A glutamate on one strand of the target, a halocyanin domain protein from Archaea, sits where both chains of an antibody Fv close around it. All the structures and outcomes described here come from a computer model, and none has been confirmed by experiment.

The target sequence is: MDEFPRRRLLSAAGGASVAALAGCLGGGDTDGPTPYDGYLRGANNFEAVADRTDASTVTVAVGANSGLSFAPAAVKISPETTVVWEWTGRGGQHNIVAGDGSFESEYYLKEGSSFSHTFESPGVYKYHCTPHQTQGMLGVIEVVEP

The starting Fv is: VH: QVQLQESGPGLVKPSETLSLTCTVSGFSVSKYKLHWVRQAPGKGLEWLGVILVSGRTYYNTPFTSRLTISVDTSKNQFSLKLSSVTAADTAVYYCARQDNIGLDHWGQGTLVTVSS VL: EIVLTQSPDFQSVTPKEKVTITCRASQSIEPSLHWYQQKPDQSPKLLIKHASQLLSGIPSRFSGSGSGTDFTLTINSLEAEDAATYYCQQNARWQPTFGQGTKLEIK

Structure prediction before any mutation:
């Protein structure tokens, strides 16, 4: 009977902020302001566009998290930034293929393998890992004028 | 065979403009990011600036008002101008080419002395 | 400005020994860190790019590791010809910076 001094805990567990967060995440308008025409809705790990417009070089992990993602999934850069994709060795064999054909890597398995590409022109460059595309291994490089 | 070679006066008077040219062979200046780096006698390397393929430049902060880097594609050269020099600008000046992400080829360097 | 701090500034070393040089960045530079060797009266030479990628023609006794802010250059079984000053350099931002250098001399 004395095990209920948790009035404050229930109010805090009213995690209305937490429930609101979960509600906003799941219940929001999925067709609202979704960047890149909703391309990254299928991505395993997209949360926000990483702003790297002050970077001359950016590294993206291949096989991040459980192994079927690019991290960051979306990156914003300036023209002439070089992106270096670096394999973690997780998730099996991966490649990198741009949807518009502007870049494509070999397949690699081994941790420490890398592929790089320098982006000259402004634009949105959607890419994927071919064997894991339908499993959410998707990425975007957005190049903007400074 | 990729080569870079610095040229210009070895002696410059205080308050004047230091002017150097890097002549390259084995690649086109229009296809690479091109850097200037200097090294005062007995000191470490100091990055000065870069000119990008687009012609955009970035300069090390202390030099932004005094430094100009430019490219002459017809001569396959790029250049450095550093105005209002003082004795603190006495250094070996290197030109260098950026491979994807590193400075993979360097000139031999040229000593510039700033003295009355 | 991203400051790179190398350790040590100077080391007297014995041939065949393992040598470790560190480079610490004032903020994360991911693995956008490169190592250069400069022998006396010579221009710098790129050894390692992107923290760990050894350039062609560089002896396999050289290796690099690290990410974020802490990076290491290792020379396994030092040779007399490795006496030089070593610099780390970052280009994670449009304004690259160099470390202050680490001078290795043979005992």
């Amino acid at each position: 009977m004395d095990e209920f001094p948790r009035r404050r805990l229930l109010s805090a567990a009213g995690g209305a902020s937490v429930a609101a967060l979960a509600g906003c995440l799941g219940g929001g308008d999925t067709d609202g302001p979704t960047p890149y025409d909703g391309y990254l809705r299928g991505a395993n790990n997209f949360e926000a566009v990483a702003d790297r417009t002050d970077a001359s070089t950016v590294t993206v992990a291949v096989g991040a998290n459980s192994g079927l993602s690019f991290a960051p999934a979306a990156v914003k850069i300036s023209p002439e930034t070089t992106v270096v994709w670096e394999w973690t060795g997780r998730g099996g064999q991966h490649n990198i293929v741009a949807g518009d054909g502007s870049f494509e890597s070999e397949y690699y398995l081994k941790e420490g393998s890398s592929f790089s590409h320098t982006f000259e022109s402004p634009g949105v460059y959607k890419y994927h890992c071919t064997p894991h595309q339908t499993q959410g291994m998707l990425g975007v490089i957005e190049v903007v004028e400074p | 065979q990729v080569q870079l070679q610095e040229s210009g006066p070895g002696l410059v008077k205080p308050s004047e403009t230091l002017s150097l040219t890097c002549t390259v062979s084995g690649f086109s200046v229009s296809k690479y990011k091109l850097h200037w780096v200097r090294q005062a006698p007995g000191k470490g390397l100091e990055w000065l600036g870069v000119i990008l393929v687009s012609g955009r430049t970035y300069y090390n902060t202390p030099f932004t008002s005094r430094l100009t880097i430019s490219v002459d594609t017809s001569k396959n050269q790029f250049s450095l101008k550093l105005s209002s020099v003082t004795a603190a600008d006495t250094a070996v000046y290197y030109c260098a080419r950026q491979d994807n992400i590193g400075l993979d080829h360097w000139g031999q360097g040229t000593l510039v002395t700033v003295s009355s | 400005e991203i400051v790179l701090t190398q350790s040590p500034d100077f080391q007297s070393v014995t041939p065949k020994e393992k040598v470790t040089i560190t480079c610490r960045a004032s903020q994360s530079i991911e693995p956008s860190l490169h190592w250069y060797q400069q022998k006396p009266d010579q221009s710098p030479k790129l050894l390692i790019k992107h923290a760990s990628q050894l350039l062609s023609g560089i002896p396999s006794r050289f290796s690099g590791s690290g990410s974020g802010t802490d990076f290491t250059l290792t020379i396994n079984s030092l040779e007399a010809e490795d006496a030089a000053t070593y610099y780390c350099q970052q280009n994670a931002r449009w304004q690259p910076t160099f470390g202050q250098g680490t001078k290795l001399e043979i005992k």

Binder residues carry the prefix H: or L: for the heavy or light chain, and target residues have none. Numbering runs sequentially along each chain and follows no antibody scheme.

That glutamate is E80. H:K33 hydrogen bonds to its backbone, H:L52 lies against it, and H:V53 and H:S54 bond to it through their main chains. From the light chain, L:W94 spans E80, T81 and the loop from D54 to S56. Beyond that loop, a strand surface of T57, T59, T82 and V84 meets CDR-H3 and the light-chain loops.

The first mutant combines L:E30H with L:A92N, and it ranks far worse than the start. L:E30 in CDR-L1 forms a salt bridge with R52 and bonds to the backbone of T59, while L:A92 in CDR-L3 pairs backbone to backbone with S56. Histidine lacks the negative charge that complements arginine, which is a plausible cost. However, the model cannot place this mutant reliably, and the two effects cannot be separated.

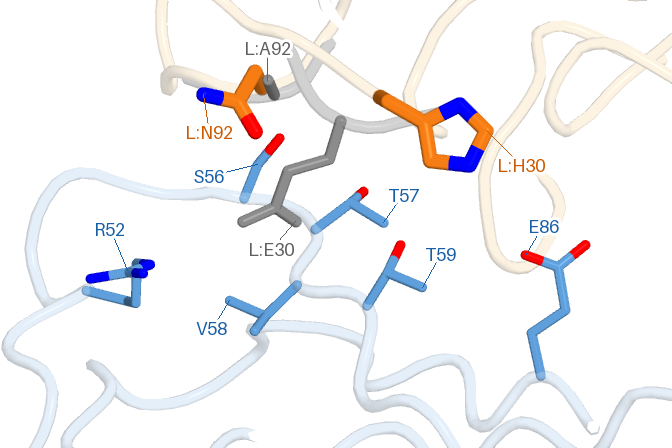
L:E30H and L:A92N are overlaid on the earlier pose near R52, S56 and T59, with old side chains gray, new ones orange and target residues blue. Only one of the repeated predictions is pictured each time, with dashes for its possible hydrogen bonds; the text follows the consensus of the predictions, so the two can differ.

H:K33T, alone in CDR-H1, is predicted to weaken binding greatly. The lysine lies along E80 and reaches its backbone, bringing positive charge close to an acidic residue. No dependable pose emerges with threonine, which is neutral and probably too short to do the same job.

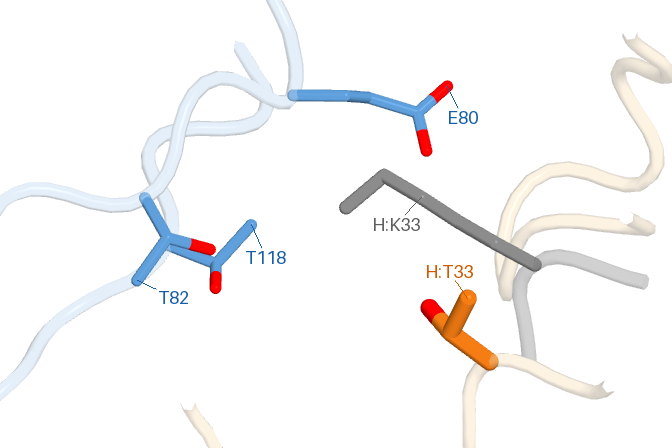
H:K33T is shown with target E80, T82 and T118.

Pairing H:R56I with L:A92N is strongly disfavored by the calculation. H:R56 in CDR-H2 makes a salt bridge with E145 and rests on P146 at the end of the target chain. Isoleucine cannot supply that charge pair, but the new contacts are uncertain. L:A92N also appears in the first mutant, so either replacement could be responsible.

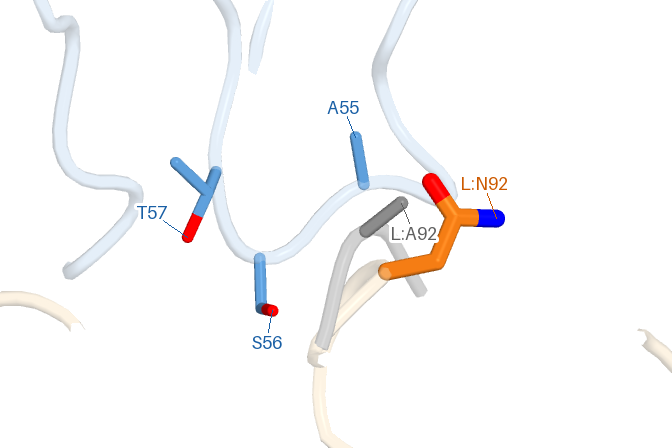
L:A92N is overlaid on the earlier pose beside target A55, S56 and T57.

With L:H50Y and L:N91F, the Fv is much less likely to bind, by the model. L:H50 in CDR-L2 sits against T59 and V84, and L:N91 in CDR-L3 uses its backbone to bond to S56 and T57. Both replacements add aromatic bulk and may crowd this surface, although there is no trustworthy pose in which to check.

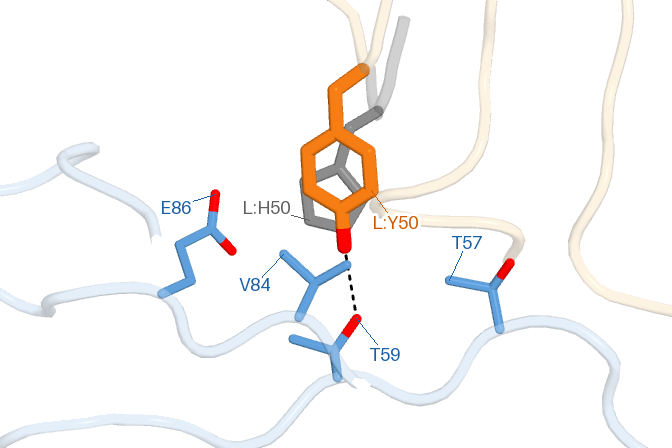
L:H50Y is shown among target T57, T59, V84 and E86.

L:N91G on its own ranks better and becomes the best design so far. Glycine keeps the backbone bonds to S56 and T57, so they do not require the asparagine side chain. Nearby, L:R93 and L:W94 lose contact with D54, including the arginine's salt bridge. The contacts alone do not explain the gain; perhaps a small, flexible residue lets the loop settle with less strain.

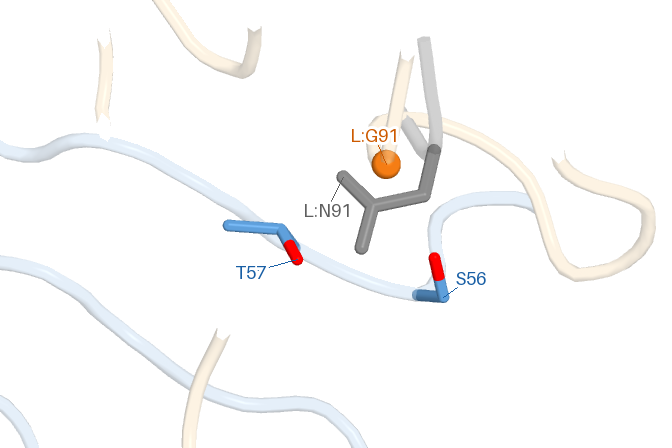
L:N91G is shown next to target S56 and T57.

On this new background, H:K33Q with H:R56I makes the modelled interaction much weaker. H:R56 only grazes P146 in the best design so far, whereas H:K33 still holds E80. The mutant has no reliable placement. Glutamine can donate hydrogen bonds but is uncharged, and the earlier H:K33T result makes loss of the lysine the likelier cause, without clearing H:R56I.

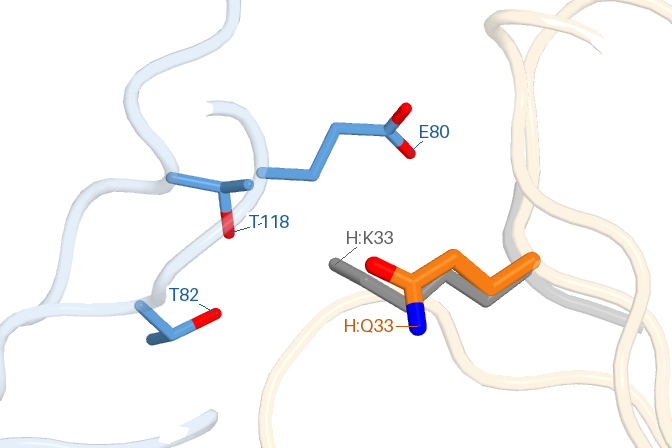
H:K33Q is overlaid on the earlier pose with target E80, T82 and T118.

The mutant carrying H:L34V and H:V53T ranks about the same, and neither replacement is kept. Position H:34 makes no lasting target contact with either side chain. Threonine at H:53 preserves the backbone bond to E80 and adds one from its hydroxyl. A new hydrogen bond need not bring a net gain, since both partners must give up bonds to water.

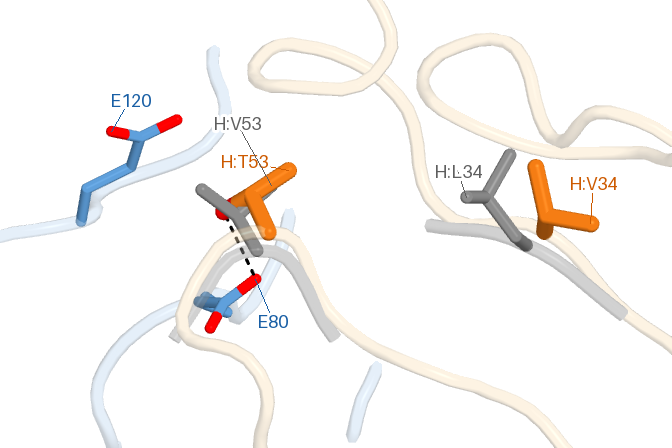
H:V53T and H:L34V are shown with target E80 and E120.

Next come H:I101V in CDR-H3 and L:P31G in CDR-L1, which together are predicted to strengthen binding and are carried forward. The isoleucine touches T82 and V84, while the shorter valine touches only T82. The proline rests on T59, while glycine just brushes T59 and E86. Their neighbours adjust: L:E30 gains packing and a hydrogen bond with T59, and L:H50 trades its packing on T59 for a hydrogen bond to E86. Trimming may let these polar groups fit better, though neither replacement can be credited alone.

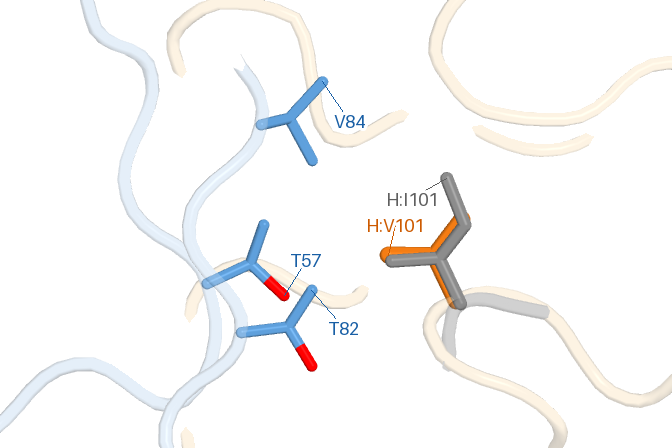
H:I101V is shown near target T57, T82 and V84, with the old binder overlaid on the new pose.

L:G91F with L:W94Y, both in CDR-L3, ranks far below the best design so far. Phenylalanine keeps the backbone bonds at L:91 and adds contact with S56. Where tryptophan covers A55, S56, E80 and T81, however, tyrosine reaches only S56. L:S32 also leaves T57, and L:R93 loses its backbone bond to S56. The smaller ring at L:94 seems unable to bridge loop and strand, and bulk at L:91 may displace its neighbours.

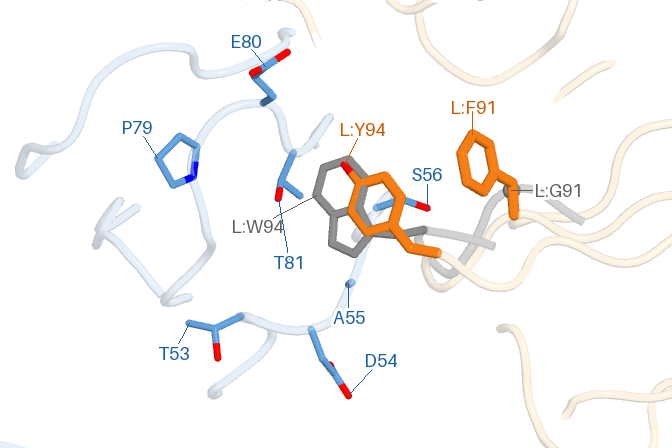
L:W94Y and L:G91F are shown with target residues including A55, S56, E80 and T81.

The calculation disfavors L:H50L combined with L:W94H. Leucine at L:50 retains contact with V84 but cannot make the histidine's hydrogen bonds to T59 and E86. Histidine at L:94 stays on A55 and S56 and bonds to the A55 backbone, yet no longer reaches E80 or T81. Either loss could account for the result.

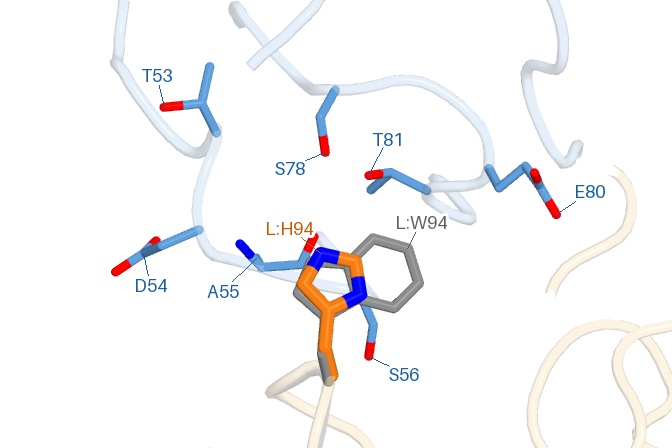
L:W94H is shown with target residues including A55, S56, E80 and T81.

H:L52N, a single replacement in CDR-H2, is predicted to weaken binding. Both side chains lie against E80, and asparagine even adds a hydrogen bond to it. Glutamate has a nonpolar stem as well as a charged tip, so leucine may offer a better surface than an amide that is costly to remove from water.

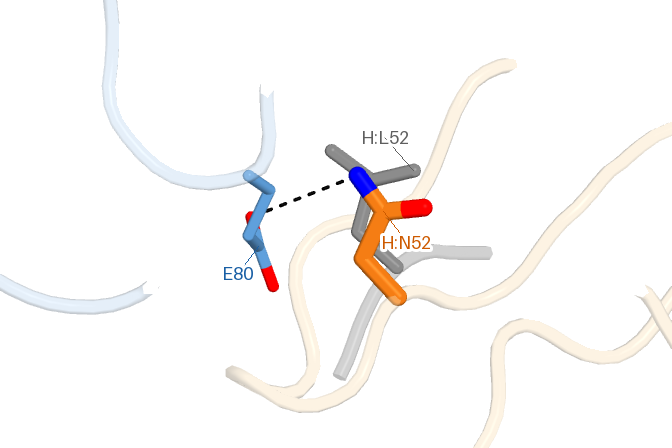
H:L52N is shown beside target E80.

With L:S32A and L:A92Y, the modelled interaction gets stronger, and both join the best design so far. Alanine at L:32 touches T57 as serine does, and may suit the threonine's methyl group better. Tyrosine at L:92 keeps the main-chain pairing with S56 and adds packing against A55. Both offer plausible nonpolar gains, and this mutant does not distinguish them.

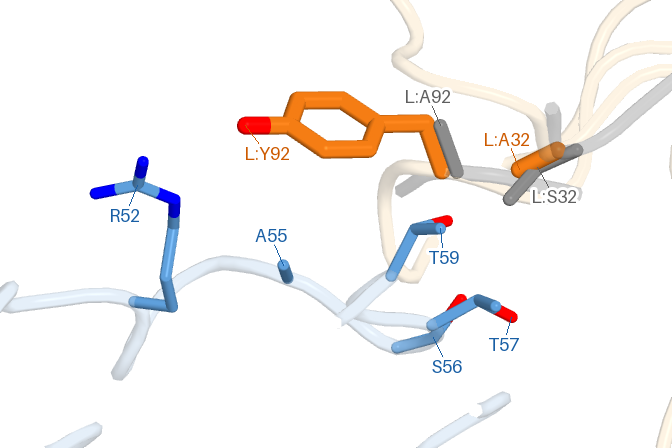
L:A92Y and L:S32A are shown near target R52, A55, S56, T57 and T59.

A broader mutant, with H:L52H, L:H50S, L:Y92Q and L:W94H, ranks far worse. Histidine at H:52 still meets E80, but serine at L:50 loses the bond to T59 and scarcely reaches V84 or E86. Glutamine at L:92 keeps the S56 pairing without the A55 contact, and histidine at L:94 touches only S56. Backbone bonds from L:G91 and L:R93 to S56 disappear, as does the contact of H:R56 with P146. A new bond from L:Q53 to the G112 backbone apparently cannot offset such widespread losses.

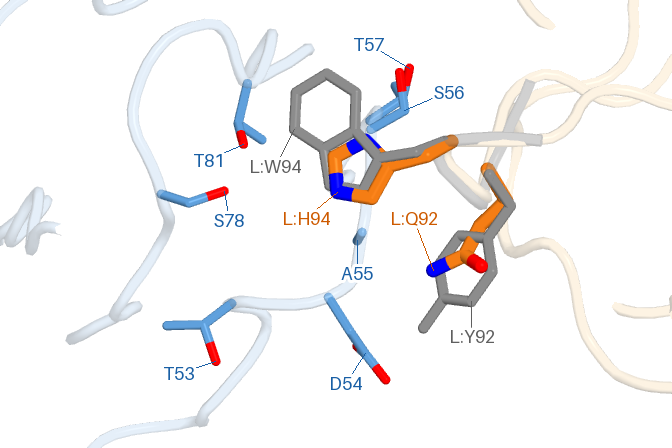
L:W94H and L:Y92Q are shown with target residues including A55, S56, T57 and T81.

H:L52N returns alongside the reversion L:A32S, and the pair is much less likely to bind, by the model. Asparagine again bonds to E80, and serine still touches T57. Elsewhere L:Y92 gains a backbone bond to S56, while H:R56 slips off P146 and L:W94 off T81. The drop exceeds that for H:L52N alone, which hints that alanine at L:32 is useful, although the backgrounds differ.

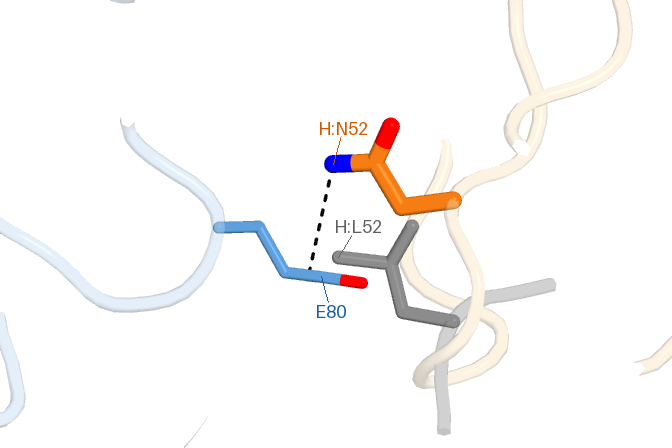
H:L52N is drawn with target E80.

H:V53K alone leaves predicted binding essentially unchanged, so the best design so far stands. Lysine keeps the backbone bond to E80, lies along that residue and forms a salt bridge with E120. Charge pairs on a protein surface often yield little, because water competes for them and a flexible side chain must be held still. That may be the case here.

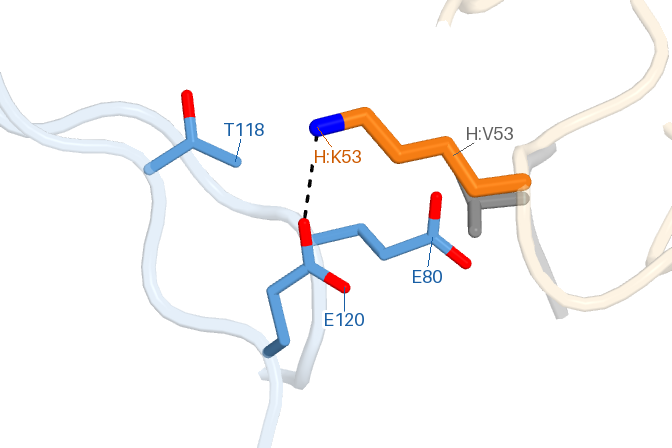
H:V53K is shown with target E80, T118 and E120.

Combining H:V53K with H:Q98E, H:N100L and L:P96S is favored by the calculation, and all four are kept. The lysine again pairs with E120. In CDR-H3, leucine at H:100 retains the backbone bond and packing with T82, and exchanges the asparagine's hydrogen bonds to S116 and T118 for packing against S116. Positions H:98 and L:96 have no steady contact with the target before or after, so any effect is probably indirect. H:R56 also regains its salt bridge with E145, and H:V101 reaches T57. Since H:V53K is neutral alone, the gain probably needs at least one of the other replacements.

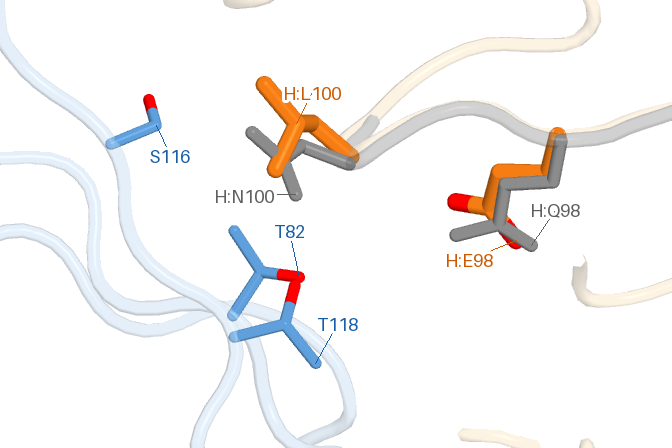
H:N100L and H:Q98E are shown near target T82, S116 and T118.

This mutant is the best overall, ranking far above the start with a confidently predicted interface. It carries H:V53K, H:Q98E, H:N100L, H:I101V, L:P31G, L:S32A, L:N91G, L:A92Y and L:P96S.

Its sequence is: VH: QVQLQESGPGLVKPSETLSLTCTVSGFSVSKYKLHWVRQAPGKGLEWLGVILKSGRTYYNTPFTSRLTISVDTSKNQFSLKLSSVTAADTAVYYCAREDLVGLDHWGQGTLVTVSS VL: EIVLTQSPDFQSVTPKEKVTITCRASQSIEGALHWYQQKPDQSPKLLIKHASQLLSGIPSRFSGSGSGTDFTLTINSLEAEDAATYYCQQGYRWQSTFGQGTKLEIK

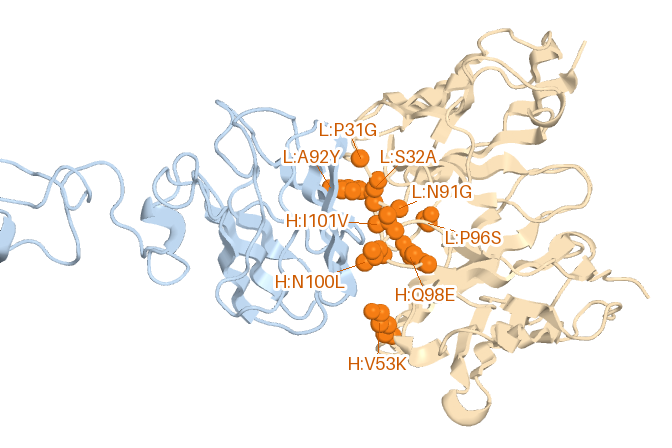
The whole final complex has the target in pale blue and the binder in pale orange, with side chains that differ from the start as orange spheres.

The predictions favor a binder that surrounds E80, with lysine at H:33, nonpolar leucine at H:52 and backbone hydrogen bonds from H:53 and H:54. The side chain at H:53 can vary. A broad tryptophan ring at L:94 links this patch to A55 and S56, where the CDR-L3 backbone bonds to the target and glycine is preferred at L:91.

On evidence from combined replacements, the model also favors small residues at L:31, L:32 and H:101 over the threonine-rich strands, with leucine at H:100, tyrosine at L:92 and a hydrogen-bonding histidine at L:50. At the edges, it favors keeping L:E30 opposite R52 and H:R56 opposite E145. The changes to avoid, by these predictions, are shorter neutral residues at H:33 and asparagine at H:52, and probably also smaller rings at L:94, aromatic bulk at L:91 and asparagine at L:92. An extra hydrogen bond or salt bridge around E80 is not by itself enough to improve predicted binding.